Fitting a nanobody to a charged helical surface

How can a binder grip a surface that water already suits so well? The site considered here, on a tetratricopeptide repeat protein from Acidobacteriota, mixes arginines and carboxylates with a few nonpolar side chains. Covering a charge costs hydration, which a nanobody must repay with well-placed partners and close packing. All structures and binding effects below are model predictions, and experiments might disagree.

The target sequence is: MFELKRLSMSAIPAALARAERYRLLNEPEEAQSICEDILHVDPSNRDAIVTLILALTDAFPRGAGNAVSRAQEYVAKLGSEYERSYYAGIVAERRARALLDRGGPGRALPAGDWLREAMRAFERAEAVKPVDNDDALLRWNACVRLFQHHPELMVTDEERTAPLMLE

The starting nanobody is: EVQLVESGGGLVQAGGSLRLSCAASGFTFSNSLVYWYRQAPGKEREWVAAIYLQGDTSYADSVKGRFTISRDNSKNTVYLQMNSLKPEDTAVYYCNVRNYSDDDDDNEYWGQGTQVTVSS

Predicted starting complex, target first:
């Protein structure tokens, strides 16, 4: 039976750099594998958690099983309220974008819901942001522009009436 | 099998309180957006309150400050605490859930409703 081997602690910086490179090469499964090896020996490594979250979101357009749920689990492990809020927003925004890439009216309602989740998360991140960090503001503006390009998403829950076909 | 069961409705005098429950089986609320709607006789169904994936809440202006939505994941249940009830709150209250599992399993569920009657 084959078993996983443990990464040496001194190899972590190089392993992280390789995981980030695999993301840039559009090989997110390889980046995920490396981040898991890092987290096995260093469970609180923030850079590995962030890289793993991003690699999981890279899989969203491919319909990659439980990637959304796994990304959310790793967001919860981030240590600061800012990071949890900011990366919750990133996960939600990338989910919305993946749903939009599939197209069709059946994707608009869930894509709009995810995009609003992203915007709520970026507002929370902005409320607790580090000094001189406007990353969440930049993502909020990106979400607004996505709404402008996709007017079919503008129906809000506040404006919605119940479907007439409800039993 | 997925079920949503609302409970907690009833008759109450104006100024009183009720707590509605929406209990789910067959999925977890941790991956869900949960809404309360209400429909008075002869009127269109209107949105009342929402609780989002990350726990943020929002409320219709007509209930803001009087109603509170909350979620208890250990009981897989969402609540609507209704205080300072008015006769115009009389309606059937519905729980609506949009469950977002992975990519292709976006599901919407409605409960059957629970009657709230507020007498003057």

Numbering runs sequentially along each chain, without an antibody scheme. Edits always name binder residues, and the residues they touch belong to the target. Each variant is built on the running best, initially the starting design, and compared with it.

The first variant is Tyr35Arg/Asp56Tyr/Asp103Leu. Tyr35 rests against Asp157, Asp56 forms a salt bridge with Arg124, and the backbone of Asp103 hydrogen bonds to Arg95. The variant is predicted to bind far more weakly. No reliable binding arrangement emerges, so the lost salt bridge is only one possible cause.

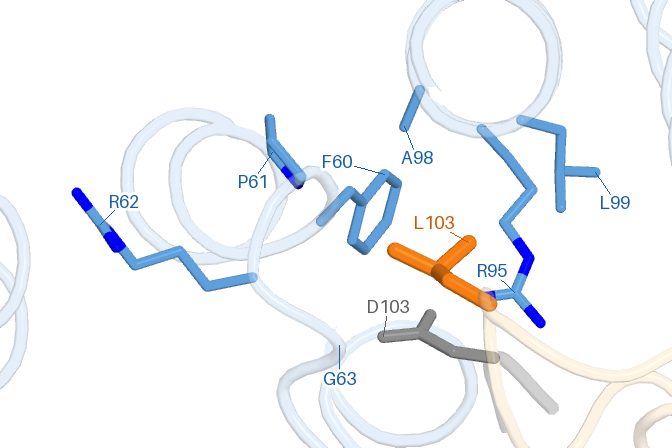
Asp103Leu is shown near target Arg62, Gly63 and Arg95, with the old side chain gray, the new one orange and target residues blue. Each close-up shows one of several predicted models, with close polar atoms joined by dashes; only those that persist from model to model count as bonds in the text.

In Leu33Phe/Gln54Tyr, the old leucine in CDR1 touches Asp113, and the old glutamine in CDR2 hydrogen bonds to Arg124. The pair comes out ahead in the prediction and becomes the running best. The binder shifts, with Phe33 covering Asp113, Trp114 and Glu117, and Tyr54 lying against Ala88 and Arg124. Broader packing probably helps, although neither edit can be credited alone.

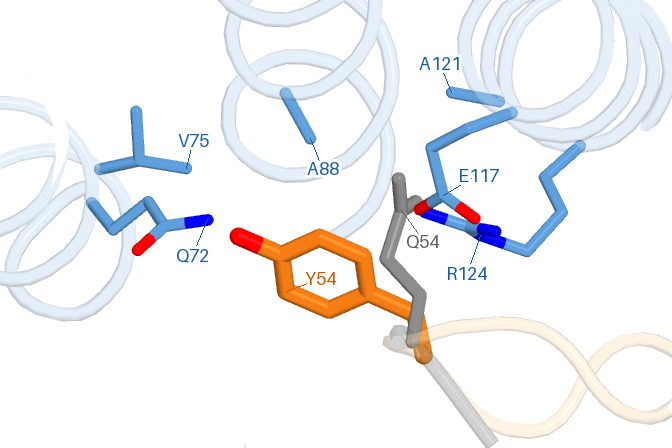
Gln54Tyr is shown with target Ala88, Glu117, Ala121 and Arg124.

Asp56Asn/Asp102Thr neutralizes two carboxylates. Asp56 pairs with Arg124, while Asp102 in CDR3 hydrogen bonds to Ser69 and the backbone of Val68 and Ser69. The change is predicted to be strongly deleterious, and the model finds no dependable placement. Neutral side chains may be poor substitutes at either site.

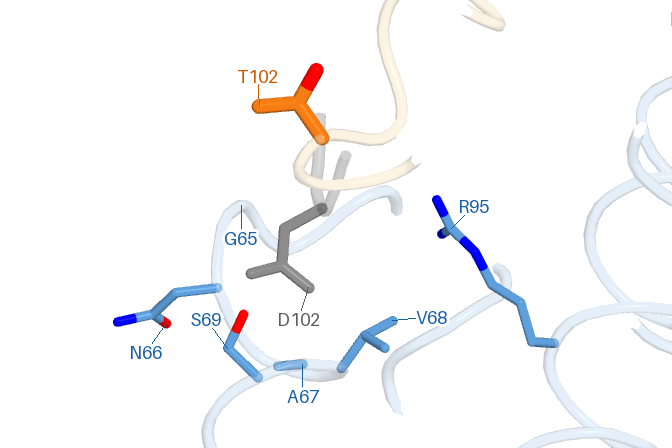
Asp102Thr is shown beside the target stretch from Gly65 to Ser69.

Asp106Leu replaces a CDR3 aspartate that lies against Pro110. This variant is predicted to bind more tightly and is carried forward. Leu106 only grazes Leu109, while binder Asp104 gains contact with Leu99. Such modest packing explains little, so the benefit may come from removing an unpaired charge beside a nonpolar patch.

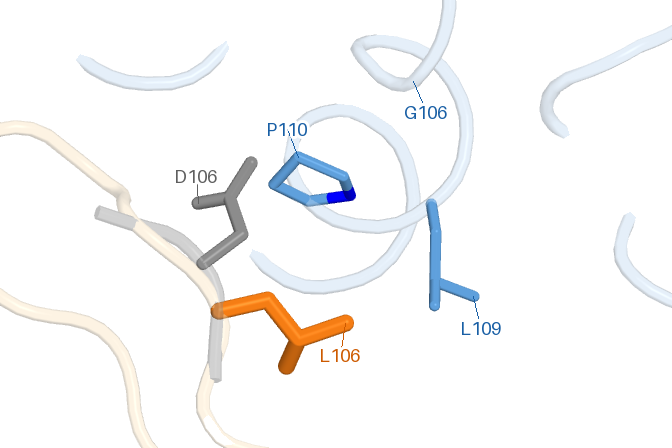
Asp106Leu is shown with target Gly106, Leu109 and Pro110.

Next comes Tyr35Phe/Tyr100Gly/Asp104Gln. Both tyrosines hydrogen bond to Asp113, and Tyr100 also covers Pro110 and Trp114. Asp104 pairs with Arg95 and hydrogen bonds to Trp114. The variant is inferior by the score. Phe35 makes only glancing contact, Gly100 offers just a backbone hydrogen bond to Trp114, and Gln104 has no lasting partner. The combined loss of polar bonds and ring packing is the likely cost.

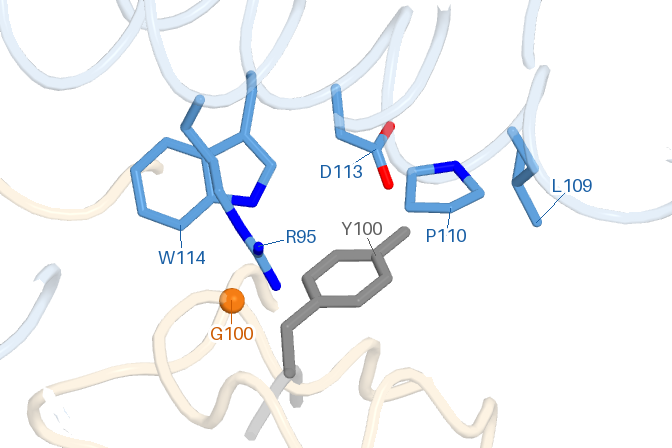
Tyr100Gly is shown with target Pro110, Asp113 and Trp114.

Phe33Arg/Tyr35Leu/Leu106Ile alters the ring over Trp114, a hydrogen bond donor to Asp113, and the light contact with Leu109. The result falls behind in the prediction. In a shifted pose, Leu35 meets Asp157 and Ile106 meets Leu109 and Pro110. Arg33 forms salt bridges with Asp113 and Asp157 but also approaches Arg120 and Arg160, whose repulsion may offset that gain.

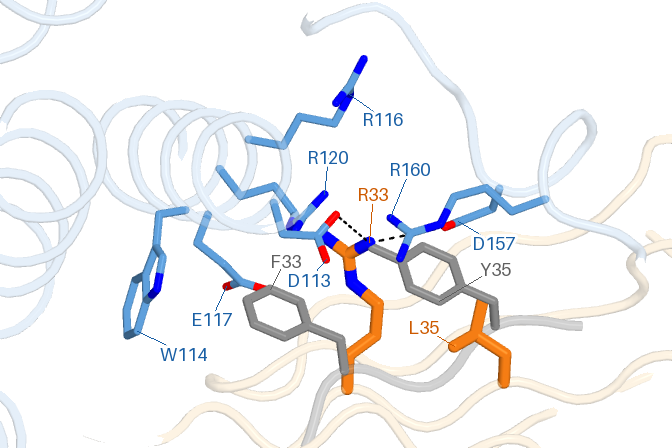
Phe33Arg and Tyr35Leu are shown among target Asp113, Trp114, Arg120, Asp157 and Arg160.

Asp56Asn/Arg98Pro/Asp102Gly changes residues that pair with Arg124, Asp113 and Ser69, respectively. Predicted binding is much weaker. The binder moves, leaving Pro98 against Pro110, Asn56 brushing Arg120, and Gly102 brushing Gly65 and Asn66. None of the original pairings survives, which probably accounts for the decline.

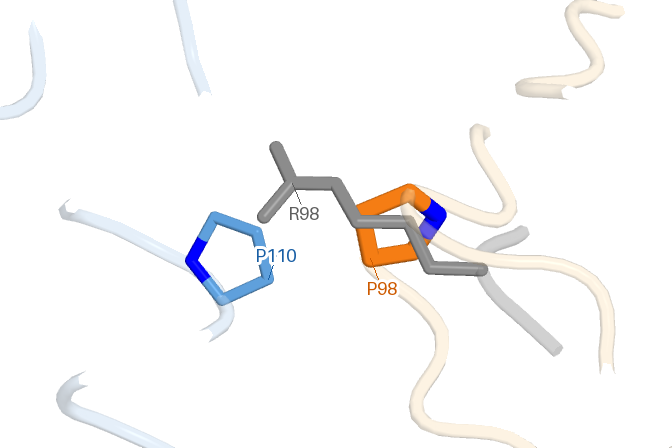
Arg98Pro is shown near target Pro110, with the old binder laid onto the new pose.

In Asn31Tyr/Leu53Ile/Asn107Tyr, neither asparagine has a stable partner, while Leu53 touches Trp114 and bonds to Glu117 through its backbone. The combination is predicted to be neutral, and the running best stands. Ile53 preserves both interactions and neither tyrosine settles on the target, so the interface is apparently little altered.

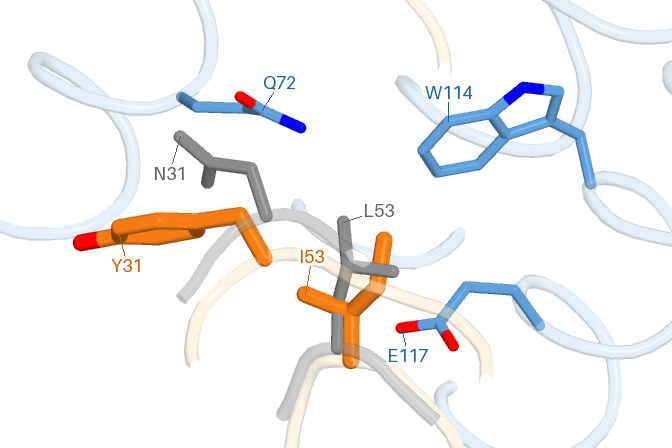
Leu53Ile and Asn31Tyr are shown with target Gln72, Trp114 and Glu117.

Tyr52Thr shrinks a CDR2 side chain that lies across Arg116, Glu117 and Arg120. By the score it is far inferior. Thr52 hydrogen bonds to Glu117 and still touches Arg120, but binder Leu53 loses its backbone bond to Glu117. The broad ring may both cover the target and hold the loop in position.

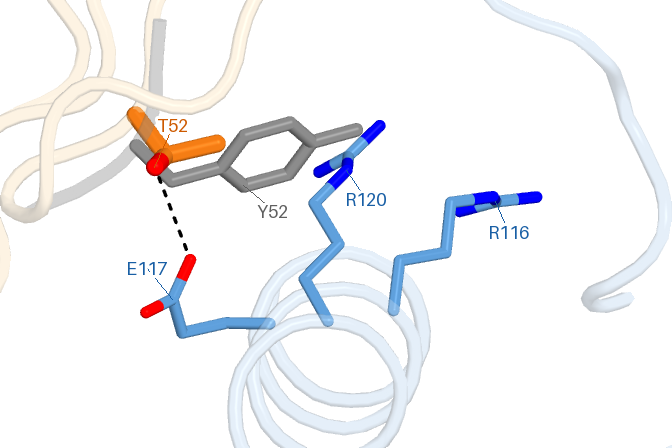
Tyr52Thr is shown with target Arg116, Glu117 and Arg120.

Tyr52Arg puts a long, charged side chain in place of the same ring. This edit is predicted to be deleterious, though less severely. Arg52 reaches Asp157 for a salt bridge but sits near the like charge of Arg120, and the Leu53 backbone bond is again lost. Length and a new ion pair seem unable to replace the tyrosine.

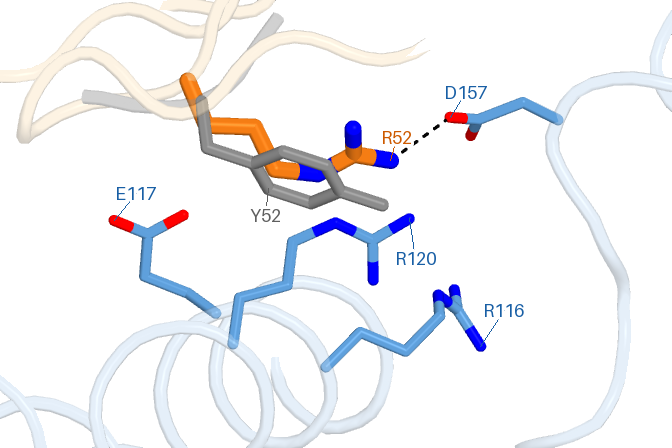
Tyr52Arg is shown with target Arg116, Glu117, Arg120 and Asp157.

Phe33Arg/Tyr54Trp/Tyr100Ile replaces the rings at 33 and 100, which both touch Asp113 and Trp114, and the ring beside Ala88 and Arg124. It comes out about level in the prediction and is not kept. The pose shifts: Arg33 pairs with Asp113, Trp54 spreads from Asp113 to Arg120, and Ile100 meets Leu99, Arg107 and Pro110. New contacts appear to balance those lost.

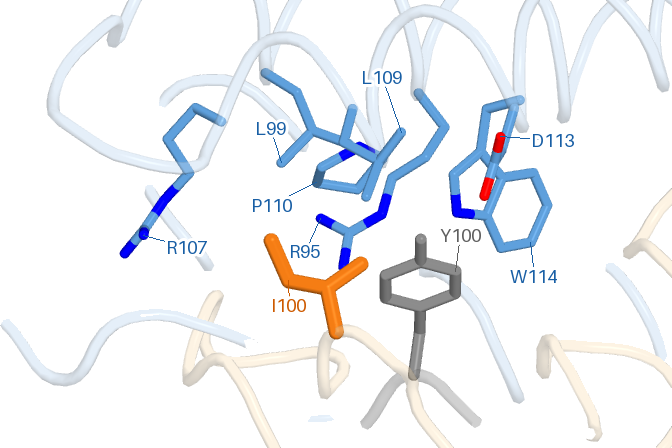
Tyr100Ile is shown with target Leu99, Arg107, Pro110 and Trp114.

Leu53Ile/Tyr54Ile/Asn107Tyr involves the leucine on Trp114, the tyrosine against Ala88 and Arg124, and an asparagine with no partner. The variant is superior by the score and becomes the running best. Ile54 nestles against Glu117, Ala121 and Arg124, and its backbone hydrogen bonds to Glu117 and Arg124. Ile53 keeps the leucine's contacts, and Tyr107 remains unengaged. Those two edits appeared earlier in a neutral variant, which suggests, without isolating it, that the closer fit at 54 matters most.

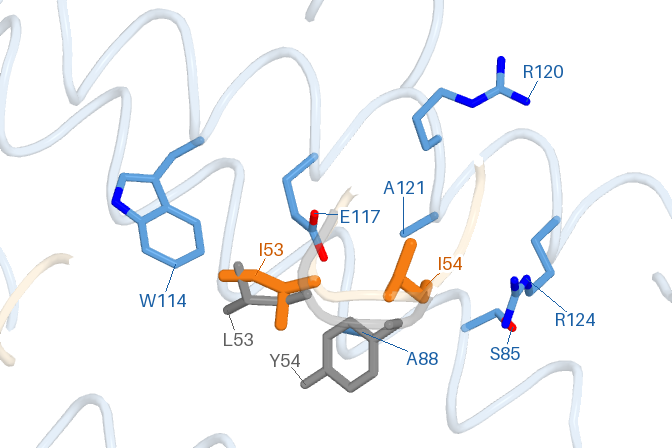
Tyr54Ile and Leu53Ile are shown with target Trp114, Glu117, Ala121 and Arg124.

Ile53Gly/Arg98Thr/Asp102Leu removes the side chain on Trp114, the arginine paired with Asp113 and Asp157, and the carboxylate bonded to Ser69. It trails far behind in the prediction. With no trustworthy structure to inspect, the effect cannot be divided among these edits.

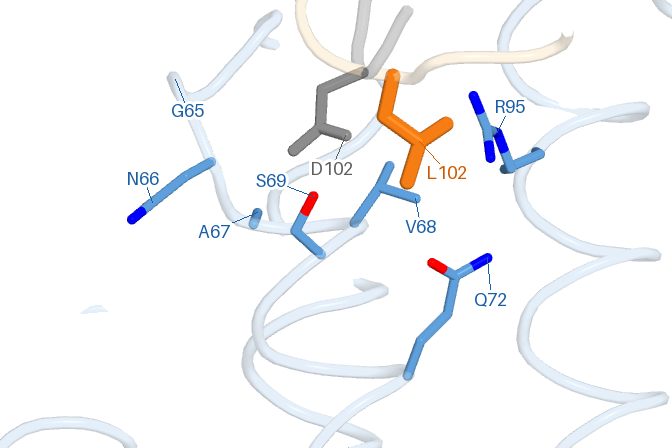
Asp102Leu is shown near target Asn66, Val68 and Ser69, with the variant laid onto the earlier design's pose.

Ile53Val trims the side chain touching Trp114 by one carbon. Predicted binding is about the same, so isoleucine stays. Val53 retains that contact and the backbone bond to Glu117, suggesting that several branched aliphatic residues serve here.

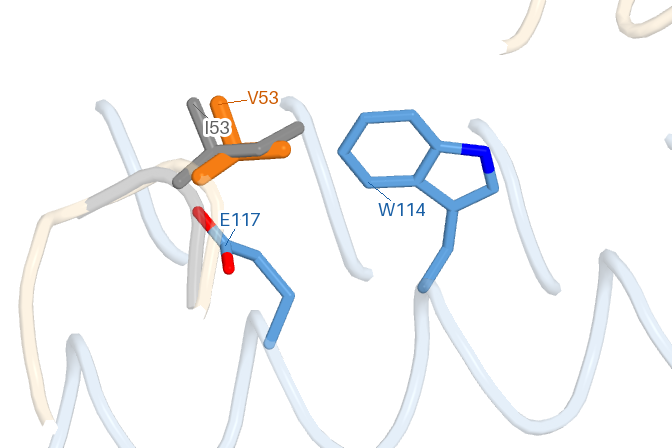
Ile53Val is shown with target Trp114 and Glu117.

Gly55Val adds a side chain where CDR2 skims Arg124. The variant is predicted to bind more weakly. Val55 finds no lasting contact, and binder Tyr52 slips off Arg116 and Glu117. The contacts give no firm explanation, but the loop may need a backbone conformation that glycine adopts more easily.

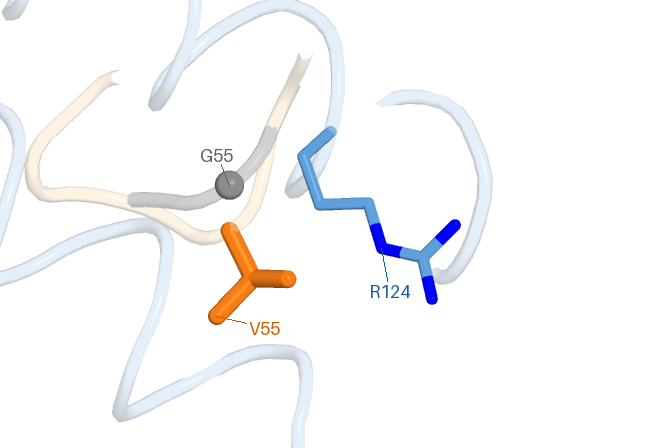
Gly55Val is shown beside target Arg124.

In Asn31Tyr/Asp103Gln/Glu108Asp, Asn31 has no partner, Asp103 lightly touches Gly63 and Gly65, and Glu108 forms a salt bridge with Arg160. These edits are predicted to be beneficial and are carried forward. Tyr31 now meets Gln72, Gln103 hydrogen bonds to the backbone of Gly63 and Gly65, and Asp108 gives up the salt bridge and skims Leu164 and Met165. Binder Tyr35 loses its bond to Asp113, and Tyr52 loses Arg116 and Glu117. The new contacts presumably outweigh these losses, though their shares are unknown.

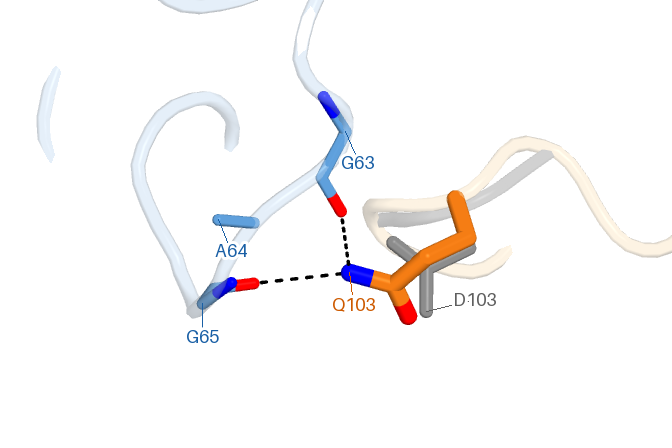
Asp103Gln is shown with target Gly63, Ala64 and Gly65.

Tyr52Ala/Ile53Pro/Ile54Tyr rewrites the residues resting on Arg120, Trp114 and Ala121, respectively. The outcome is far inferior by the score. Tyr54 gains a hydrogen bond to the Ala88 backbone, but Ala52 scarcely reaches Glu117, and Pro53, lacking an amide hydrogen, makes no backbone bond to it. Either loss could outweigh the gain.

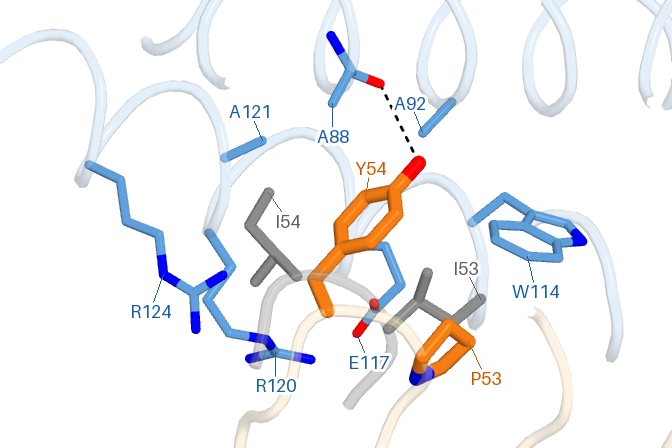
Ile54Tyr and Ile53Pro are shown with target Ala88, Trp114, Glu117 and Ala121.

Tyr52His/Ile54Thr/Gly55Arg changes the ring on Arg120, the isoleucine against Ala121, and the glycine near Arg124. It is predicted to bind much more weakly. His52 hydrogen bonds to Arg120 and Thr54 to Glu117, but the Ala121 contact disappears and Arg55 has no stable partner. Added polar bonds probably fail to repay the loss of packing and of glycine's flexibility.

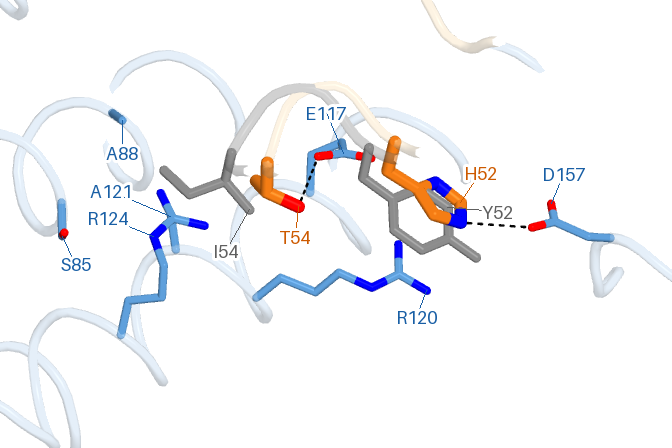
Ile54Thr and Tyr52His are shown with target Glu117, Arg120, Ala121 and Arg124.

The overall best design carries Asn31Tyr/Leu33Phe/Leu53Ile/Gln54Ile/Asp103Gln/Asp106Leu/Asn107Tyr/Glu108Asp. It is predicted to bind far more tightly than the start, and its modelled interface is well defined.

Its sequence is: EVQLVESGGGLVQAGGSLRLSCAASGFTFSYSFVYWYRQAPGKEREWVAAIYIIGDTSYADSVKGRFTISRDNSKNTVYLQMNSLKPEDTAVYYCNVRNYSDQDDLYDYWGQGTQVTVSS

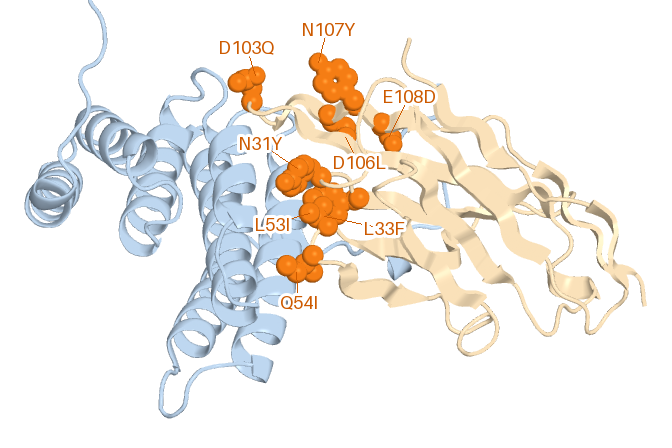
The final complex is shown with the target pale blue, the binder pale orange, and side chains that differ from the start as orange spheres.

For this target, the predictions favor close packing along the helix from Asp113 to Arg124. In the binder, that means tyrosine at 52 over Arg120, a branched aliphatic residue at 53 on Trp114, isoleucine at 54 against Ala121, and glycine at 55, with backbone bonds to Glu117 preserved. Aromatic rings at 33 and 100 cover Trp114 in this pose, although a shifted pose fares about as well without them.

Around this core, the favored design pairs binder Asp56 with target Arg124, Arg98 with Asp113, Asp102 with Ser69, and Asp104 with Arg95. Every variant that alters one of these residues falls behind, though always alongside other edits. Leucine is preferred to aspartate at 106, and Tyr31 and Gln103 add contacts at the edge. The predictions argue against replacing Tyr52 or Gly55, stripping several polar partners at once, or trading close packing for a hydrogen bond or for a salt bridge that brings like charges together.